The target was the ribosomal silencing factor RsfS from Gammaproteobacteria.

Target sequence: MQTEEIKQLVINALEDLKAKDITVIDVRGRTSVTDYMILATGTSKKHAQAVCDNASAEAKAKGLKPLGAEGRDSSDWMLLDLGDVIVHVMTEQARHFYDLERLWGEPSEAQEVQKSQEDAE

Starting minibinder sequence: SRRRRRLRRLARKVIHLVVRAANNPEDADELLEEAAEVAEEAAPEFPILMEFVELVKEKIKNQ

Predicted starting complex, target first:
Amino acid sequence: MQTEEIKQLVINALEDLKAKDITVIDVRGRTSVTDYMILATGTSKKHAQAVCDNASAEAKAKGLKPLGAEGRDSSDWMLLDLGDVIVHVMTEQARHFYDLERLWGEPSEAQEVQKSQEDAE
Amino acid sequence: SRRRRRLRRLARKVIHLVVRAANNPEDADELLEEAAEVAEEAAPEFPILMEFVELVKEKIKNQ
Repeated sequence: MQTEEIKQLVINALEDLKAKDITVIDVRGRTSVTDYMILATGTSKKHAQAVCDNASAEAKAKGLKPLGAEGRDSSDWMLLDLGDVIVHVMTEQARHFYDLERLWGEPSEAQEVQKSQEDAE
Repeated sequence: SRRRRRLRRLARKVIHLVVRAANNPEDADELLEEAAEVAEEAAPEFPILMEFVELVKEKIKNQ
């Protein structure tokens, strides 16, 4: 499957089980480690696991074998590795605690503050 | 390219180890040490991997 097809398949799977705050990070702008990281929030550990399991099942149904997974035993942080796309499904508390968007995404808040050419901001 | 594929495999390994460490506090020190070793091997090309290791290490330390 093409990277863009994997991205959309994952988004659809996350939406189907009503994951919250689905965010796609195009990491190609910062590194070539992977192409996309897709973050989503589960309302509980059980919901986060169900969301992640559904994305895994939908990928398998399309012939995309997951390369690995982490956190499947009632963890706050589920990872599904699809190669060009890495999926993170986390509880709300874990999502805010680790703040992956700041590291892997555009550093928009920090960059905007530091890149401001205006006087004192 | 063979180098790009190897580096991506290292990156995936780092990411997996870091998430595993976050989920397994009893093993976190060993897992993060391994992640740091792998990230250091890739560091000239992917400094973000070491940043990821250090981010999670610091977060776990402050729990």

All structures and changes in binding were computed predictions, not measurements.

The first candidate, p.Ala36Gln, ranked about level with the starting design, which remained the template for further edits. Neither alanine nor the longer, polar glutamine made a lasting contact with the target from this position in the binder's second helix.

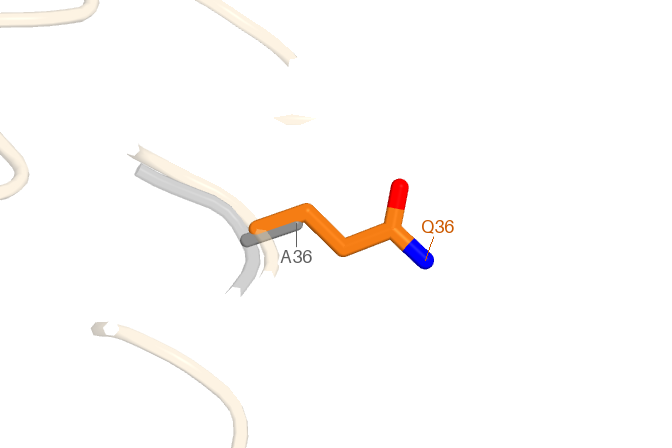
The p.Ala36Gln site, with the old side chain in gray and the new in orange; target residues, otherwise blue, were too distant to draw. Here and below, any dashes link polar atoms that lie close in one sampled model; the description keeps to bonds found in a majority of the models.

In the first helix, p.Val19Trp had a negative predicted effect and was dropped. Valine had rested against target Glu70, Trp77 and Leu79. Tryptophan kept these contacts, reached target Gly71 and hydrogen-bonded to the Trp77 backbone. However, binder Asn23 lost its own bond to that backbone, and binder His16 no longer packed against target Asp81, suggesting that the large ring disturbed its neighbors.

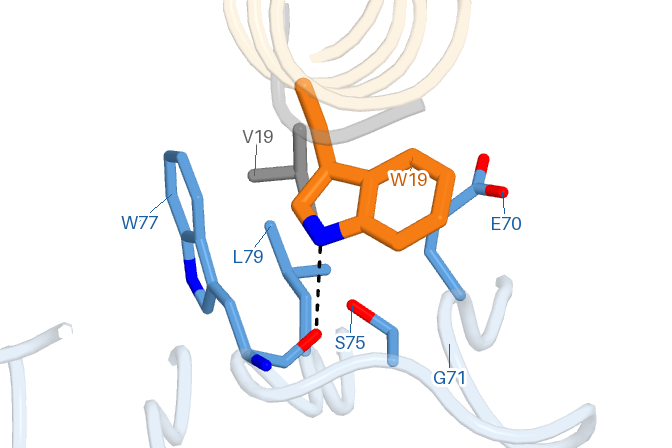
The p.Val19Trp edit beside target Glu70, Gly71, Ser75, Trp77 and Leu79.

A turn further along, p.Ala22Trp ranked far worse than the template. Alanine's methyl group had sat against target Trp77 and Tyr98, and tryptophan added target Phe97. Elsewhere, binder Ile48 lost contact with target Thr31, and binder Leu55 with target Leu103. The bulky ring may have shifted how the third helix sat on the target.

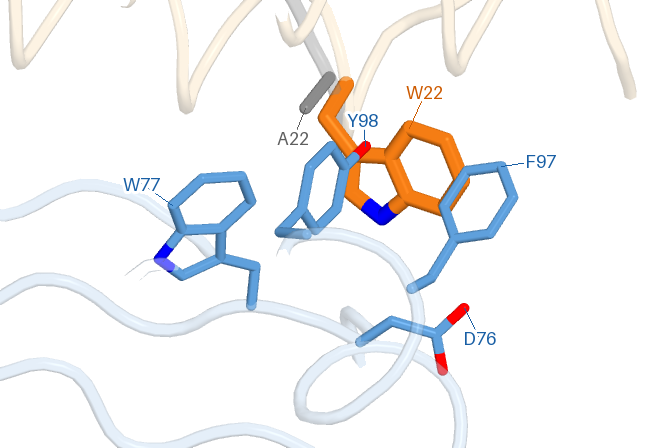
The p.Ala22Trp edit with target Asp76, Trp77, Phe97 and Tyr98.

The predicted effect of p.His16Tyr, also in the first helix, was positive, and this candidate became the template. Both rings lay against target Gly68, Glu70, Leu79 and Asp81. Histidine had hydrogen-bonded to both acidic residues, whereas tyrosine bonded only to Asp81. A better fit of the larger ring over these target strands may have outweighed the lost bond.

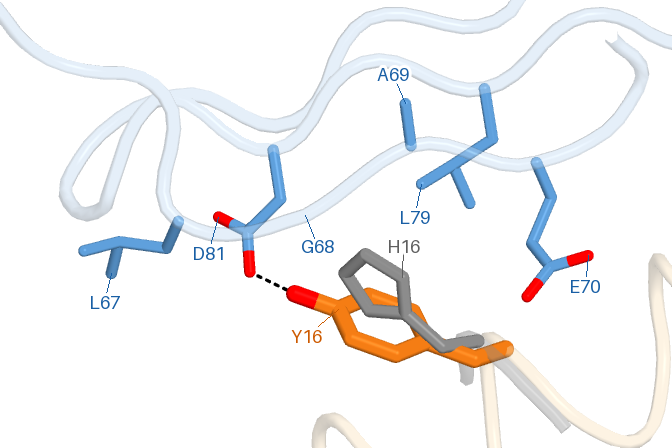
The p.His16Tyr edit among target Gly68, Glu70, Leu79 and Asp81.

With p.Arg8Lys, earlier in the same helix, the candidate ranked better and replaced the template. Arginine had bonded to the backbone of target Ser32 and Val33 and leaned on Val33. Lysine retained only the Ser32 bond, while a salt bridge appeared between binder Glu51 and target Arg30. A smaller side chain possibly suited this target loop, although its direct contacts did not explain the gain.

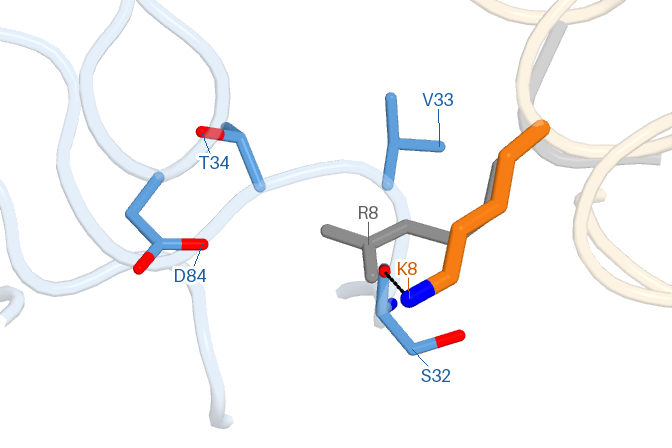
The p.Arg8Lys edit near target Ser32, Val33, Thr34 and Asp84.

The reversal p.Tyr16His ranked worse, so tyrosine stayed. Histidine recovered its hydrogen bond to target Glu70 and kept the same packing partners. The preference for tyrosine thus held with either arginine or lysine at binder position 8, despite histidine's additional bond.

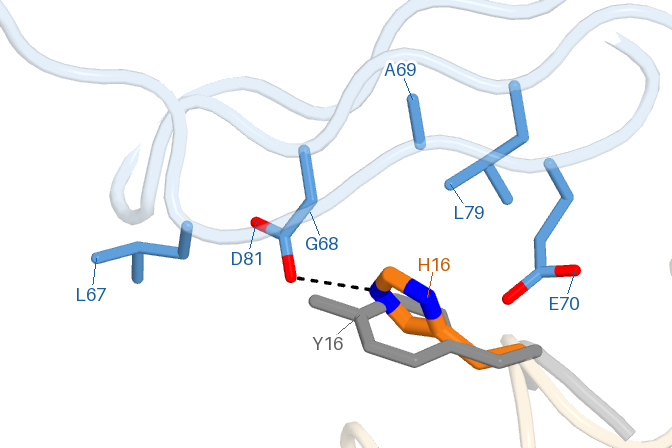
The p.Tyr16His edit facing target Gly68, Glu70, Leu79 and Asp81.

For p.Ala22Val, the predicted effect was neutral, and the template kept alanine. Valine touched the same target rings, Trp77 and Tyr98, although binder Val56 lost its contact with Trp77. The site apparently had room for a small branched side chain but offered no reward for it.

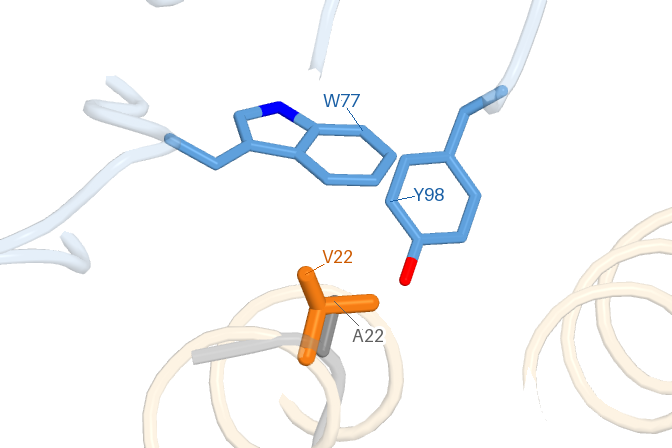
The p.Ala22Val edit alongside target Trp77 and Tyr98.

In the loop before the binder's third helix, p.Phe46His left the ranking essentially unchanged and was not retained. Histidine preserved phenylalanine's contacts with target Ser32 and Val33 and added a hydrogen bond to target Thr31. Losses elsewhere, including the salt bridge from binder Glu51 to target Arg30, may have offset that bond.

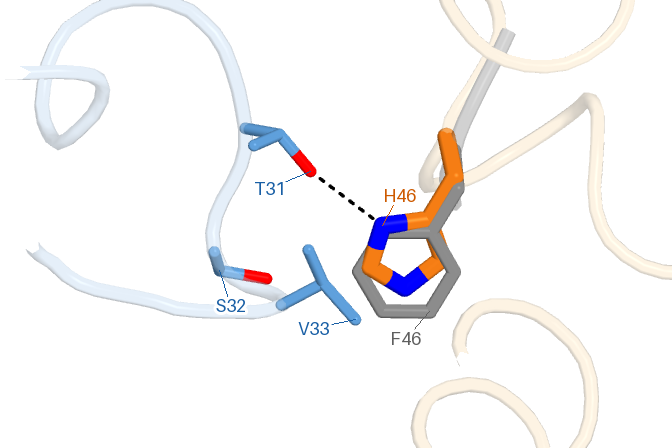
The p.Phe46His edit with target Thr31, Ser32 and Val33.

The candidate carrying p.Ile60Leu, late in the third helix, ranked about the same as the template and did not replace it. Both isomers only grazed target Tyr98, so moving the branch point changed little at the interface.

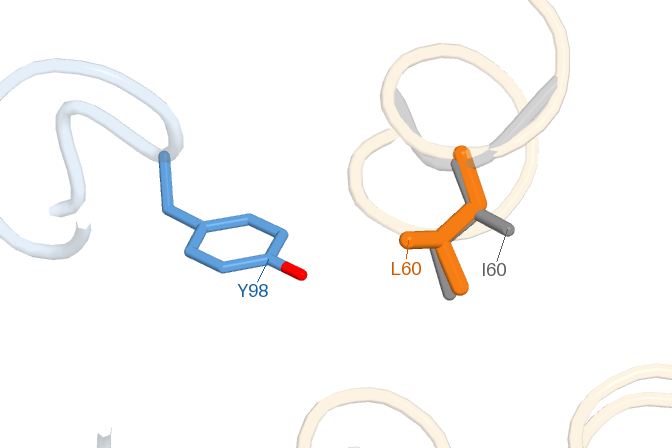
The p.Ile60Leu edit near target Tyr98.

At the same position, p.Ile60Phe had a negative predicted effect. Phenylalanine engaged target Tyr98 no more than isoleucine had, and binder Val56 lost contact with target Trp77. The rigid ring may have been harder to accommodate than either aliphatic side chain, since the same Val56 loss had carried no evident penalty with p.Ala22Val.

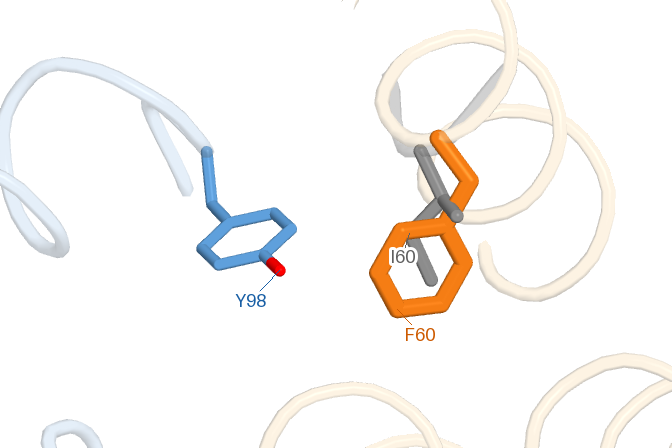
The p.Ile60Phe edit beside target Tyr98.

In the second helix, p.Ala42Ile ranked better and joined Lys8 and Tyr16 in the template. Neither alanine nor isoleucine touched the target consistently, so interface contacts did not account for the result. The larger hydrophobic side chain might have improved packing within the binder itself.

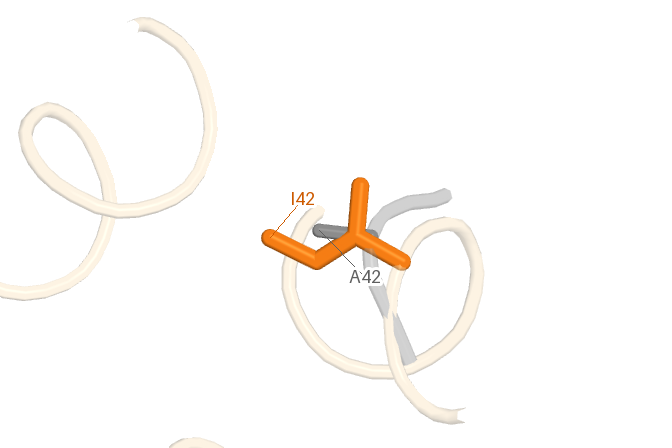
The p.Ala42Ile site, with no target residue close enough to draw.

Little predicted effect followed from p.Lys59Leu in the third helix, and lysine was kept. Leucine still lay against target Phe97 and Tyr98 but could not reproduce lysine's hydrogen bond to the Phe97 backbone. This suggested that nonpolar contact with the two rings mattered more here than the charged tip.

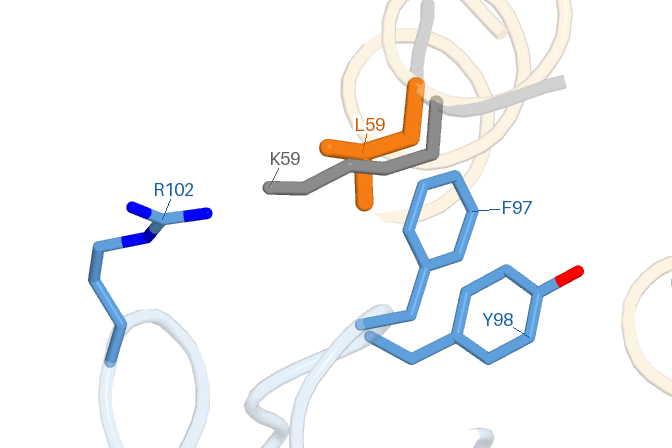
The p.Lys59Leu edit with target Phe97, Tyr98 and Arg102.

One turn earlier, p.Leu55Lys ranked on a par with the template and was set aside. Leucine's hydrophobic contact with target Leu103 gave way to contact with target Asp99 and hydrogen bonds to the backbone of Tyr98 and Asp99. The polar interactions seemed roughly to compensate for the lost packing.

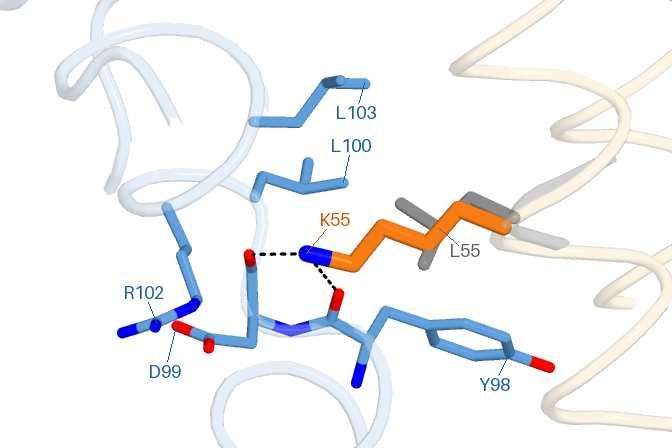
The p.Leu55Lys edit among target Tyr98, Asp99, Leu100, Arg102 and Leu103.

Back in the first helix, the predicted effect of p.Ala22Tyr was negative. Tyrosine kept target Trp77 but touched Ala94 in place of Tyr98. Binder Val56 and Lys59 also lost target Tyr98, and Lys59 lost its bond to the target's Phe97 backbone. As with tryptophan, an aromatic ring here appeared to unseat third-helix contacts, despite some gains elsewhere.

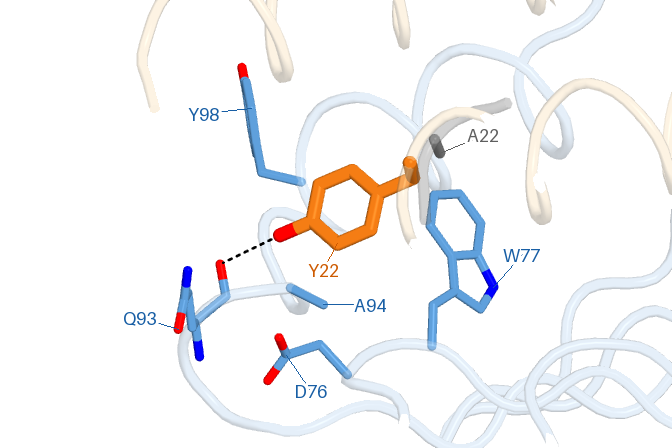
The p.Ala22Tyr edit near target Asp76, Trp77, Gln93, Ala94 and Tyr98.

The p.Lys8Gln candidate ranked much like the template, which retained lysine. Glutamine maintained the bond to the target's Ser32 backbone and added contact with Val33. A positive charge therefore seemed dispensable, consistent with a preference for a hydrogen-bond donor smaller than arginine.

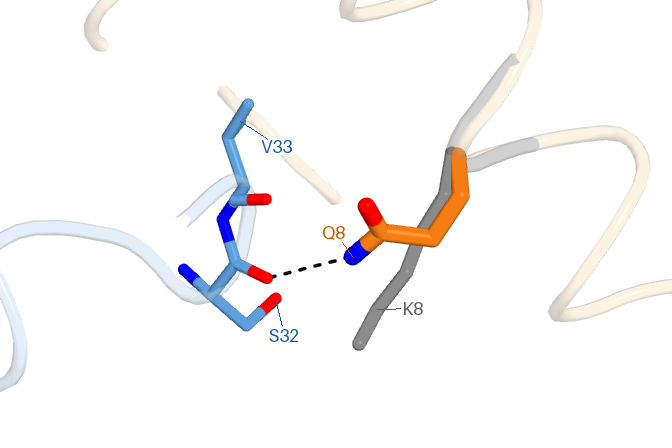
The p.Lys8Gln edit alongside target Ser32 and Val33.

With p.Phe52Gly in the third helix, the candidate ranked worse and was discarded. Phenylalanine had nestled among target Trp77, Leu103 and Trp104, whereas glycine scarcely reached Leu103, and binder Glu51 lost its contact with that leucine. Removing the ring probably left a hydrophobic patch uncovered, and glycine's flexibility may also have weakened the helix.

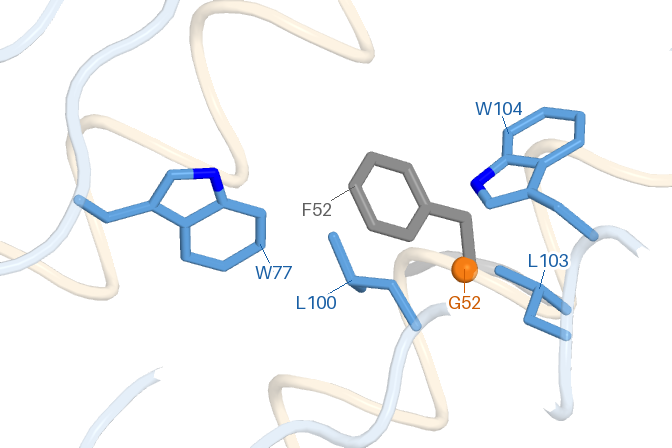
The p.Phe52Gly edit facing target Trp77, Leu100, Leu103 and Trp104.

The predicted effect of p.Glu26Gly, in the second helix, was negligible, and the edit was not kept. Neither residue held a persistent contact with the target, so removing the acidic side chain cost no direct interaction.

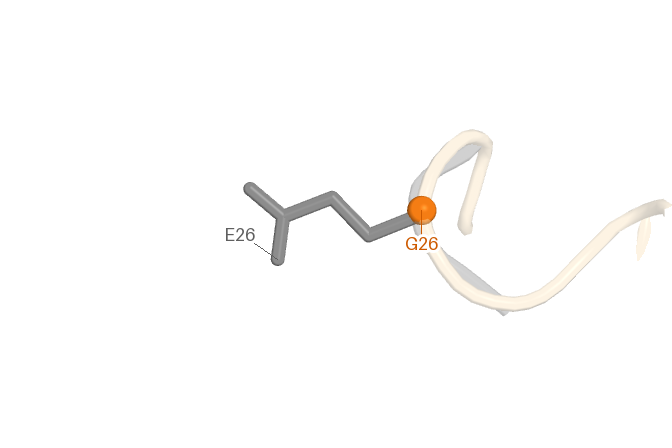
The p.Glu26Gly site, with no target residue within drawing range.

Early in the third helix, p.Leu49Ile made no appreciable difference to the ranking, leaving the template unchanged. Leucine had only brushed target Val33 and Trp104. Isoleucine settled against Val33, apparently too small a change to matter.

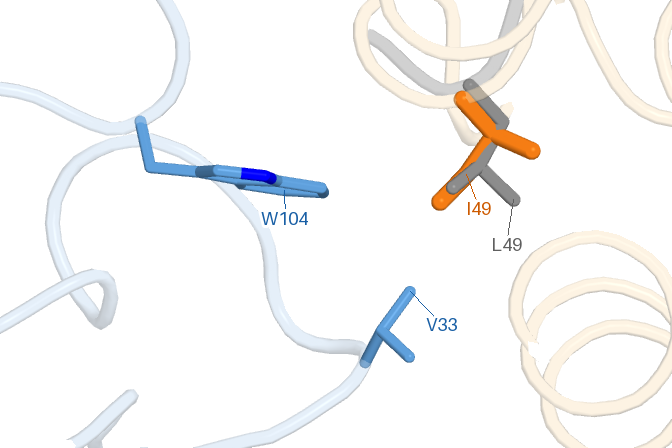
The p.Leu49Ile edit with target Val33 and Trp104.

The best design overall combined p.Arg8Lys, p.His16Tyr and p.Ala42Ile. It ranked far better than the starting design, and its interface was predicted with confidence.

Final sequence: SRRRRRLKRLARKVIYLVVRAANNPEDADELLEEAAEVAEEIAPEFPILMEFVELVKEKIKNQ

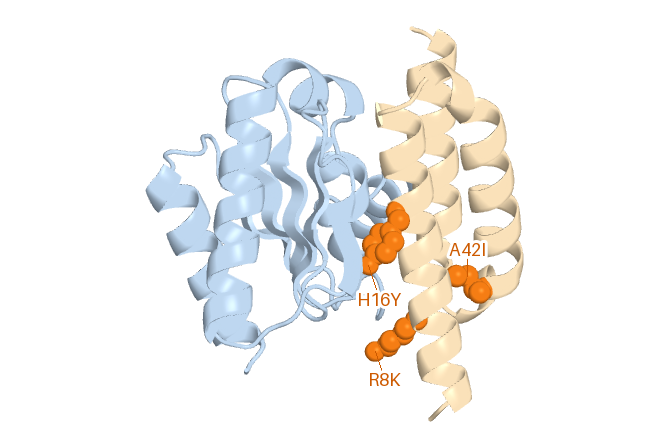
The whole final complex, with the target in pale blue, the binder in pale orange and side chains differing from the start as orange spheres.

Taken together, the predictions favored a binder that covered the target with its first and third helices. In the first helix, they preferred tyrosine to histidine at position 16, over the target strands bearing Glu70, Leu79 and Asp81. They also favored compact side chains beside target Trp77, namely valine at 19 and alanine or valine at 22, and lysine or glutamine at 8 for the target's Ser32 backbone. Binder Arg12 and Arg20 formed salt bridges with target Asp81 and Glu70, respectively, but were never varied.

In the third helix, the predictions favored keeping phenylalanine at 52 against target Trp77, Leu103 and Trp104, flanked by the untested hydrophobic binder residues Ile48 and Val56. Binder positions 55 and 59 accepted either leucine or lysine, and away from the interface isoleucine was preferred to alanine at 42. The changes to avoid were tryptophan at 19, large aromatic rings at 22, phenylalanine at 60 and glycine at 52. An added hydrogen bond did not by itself signal stronger predicted binding, particularly when neighboring contacts were lost.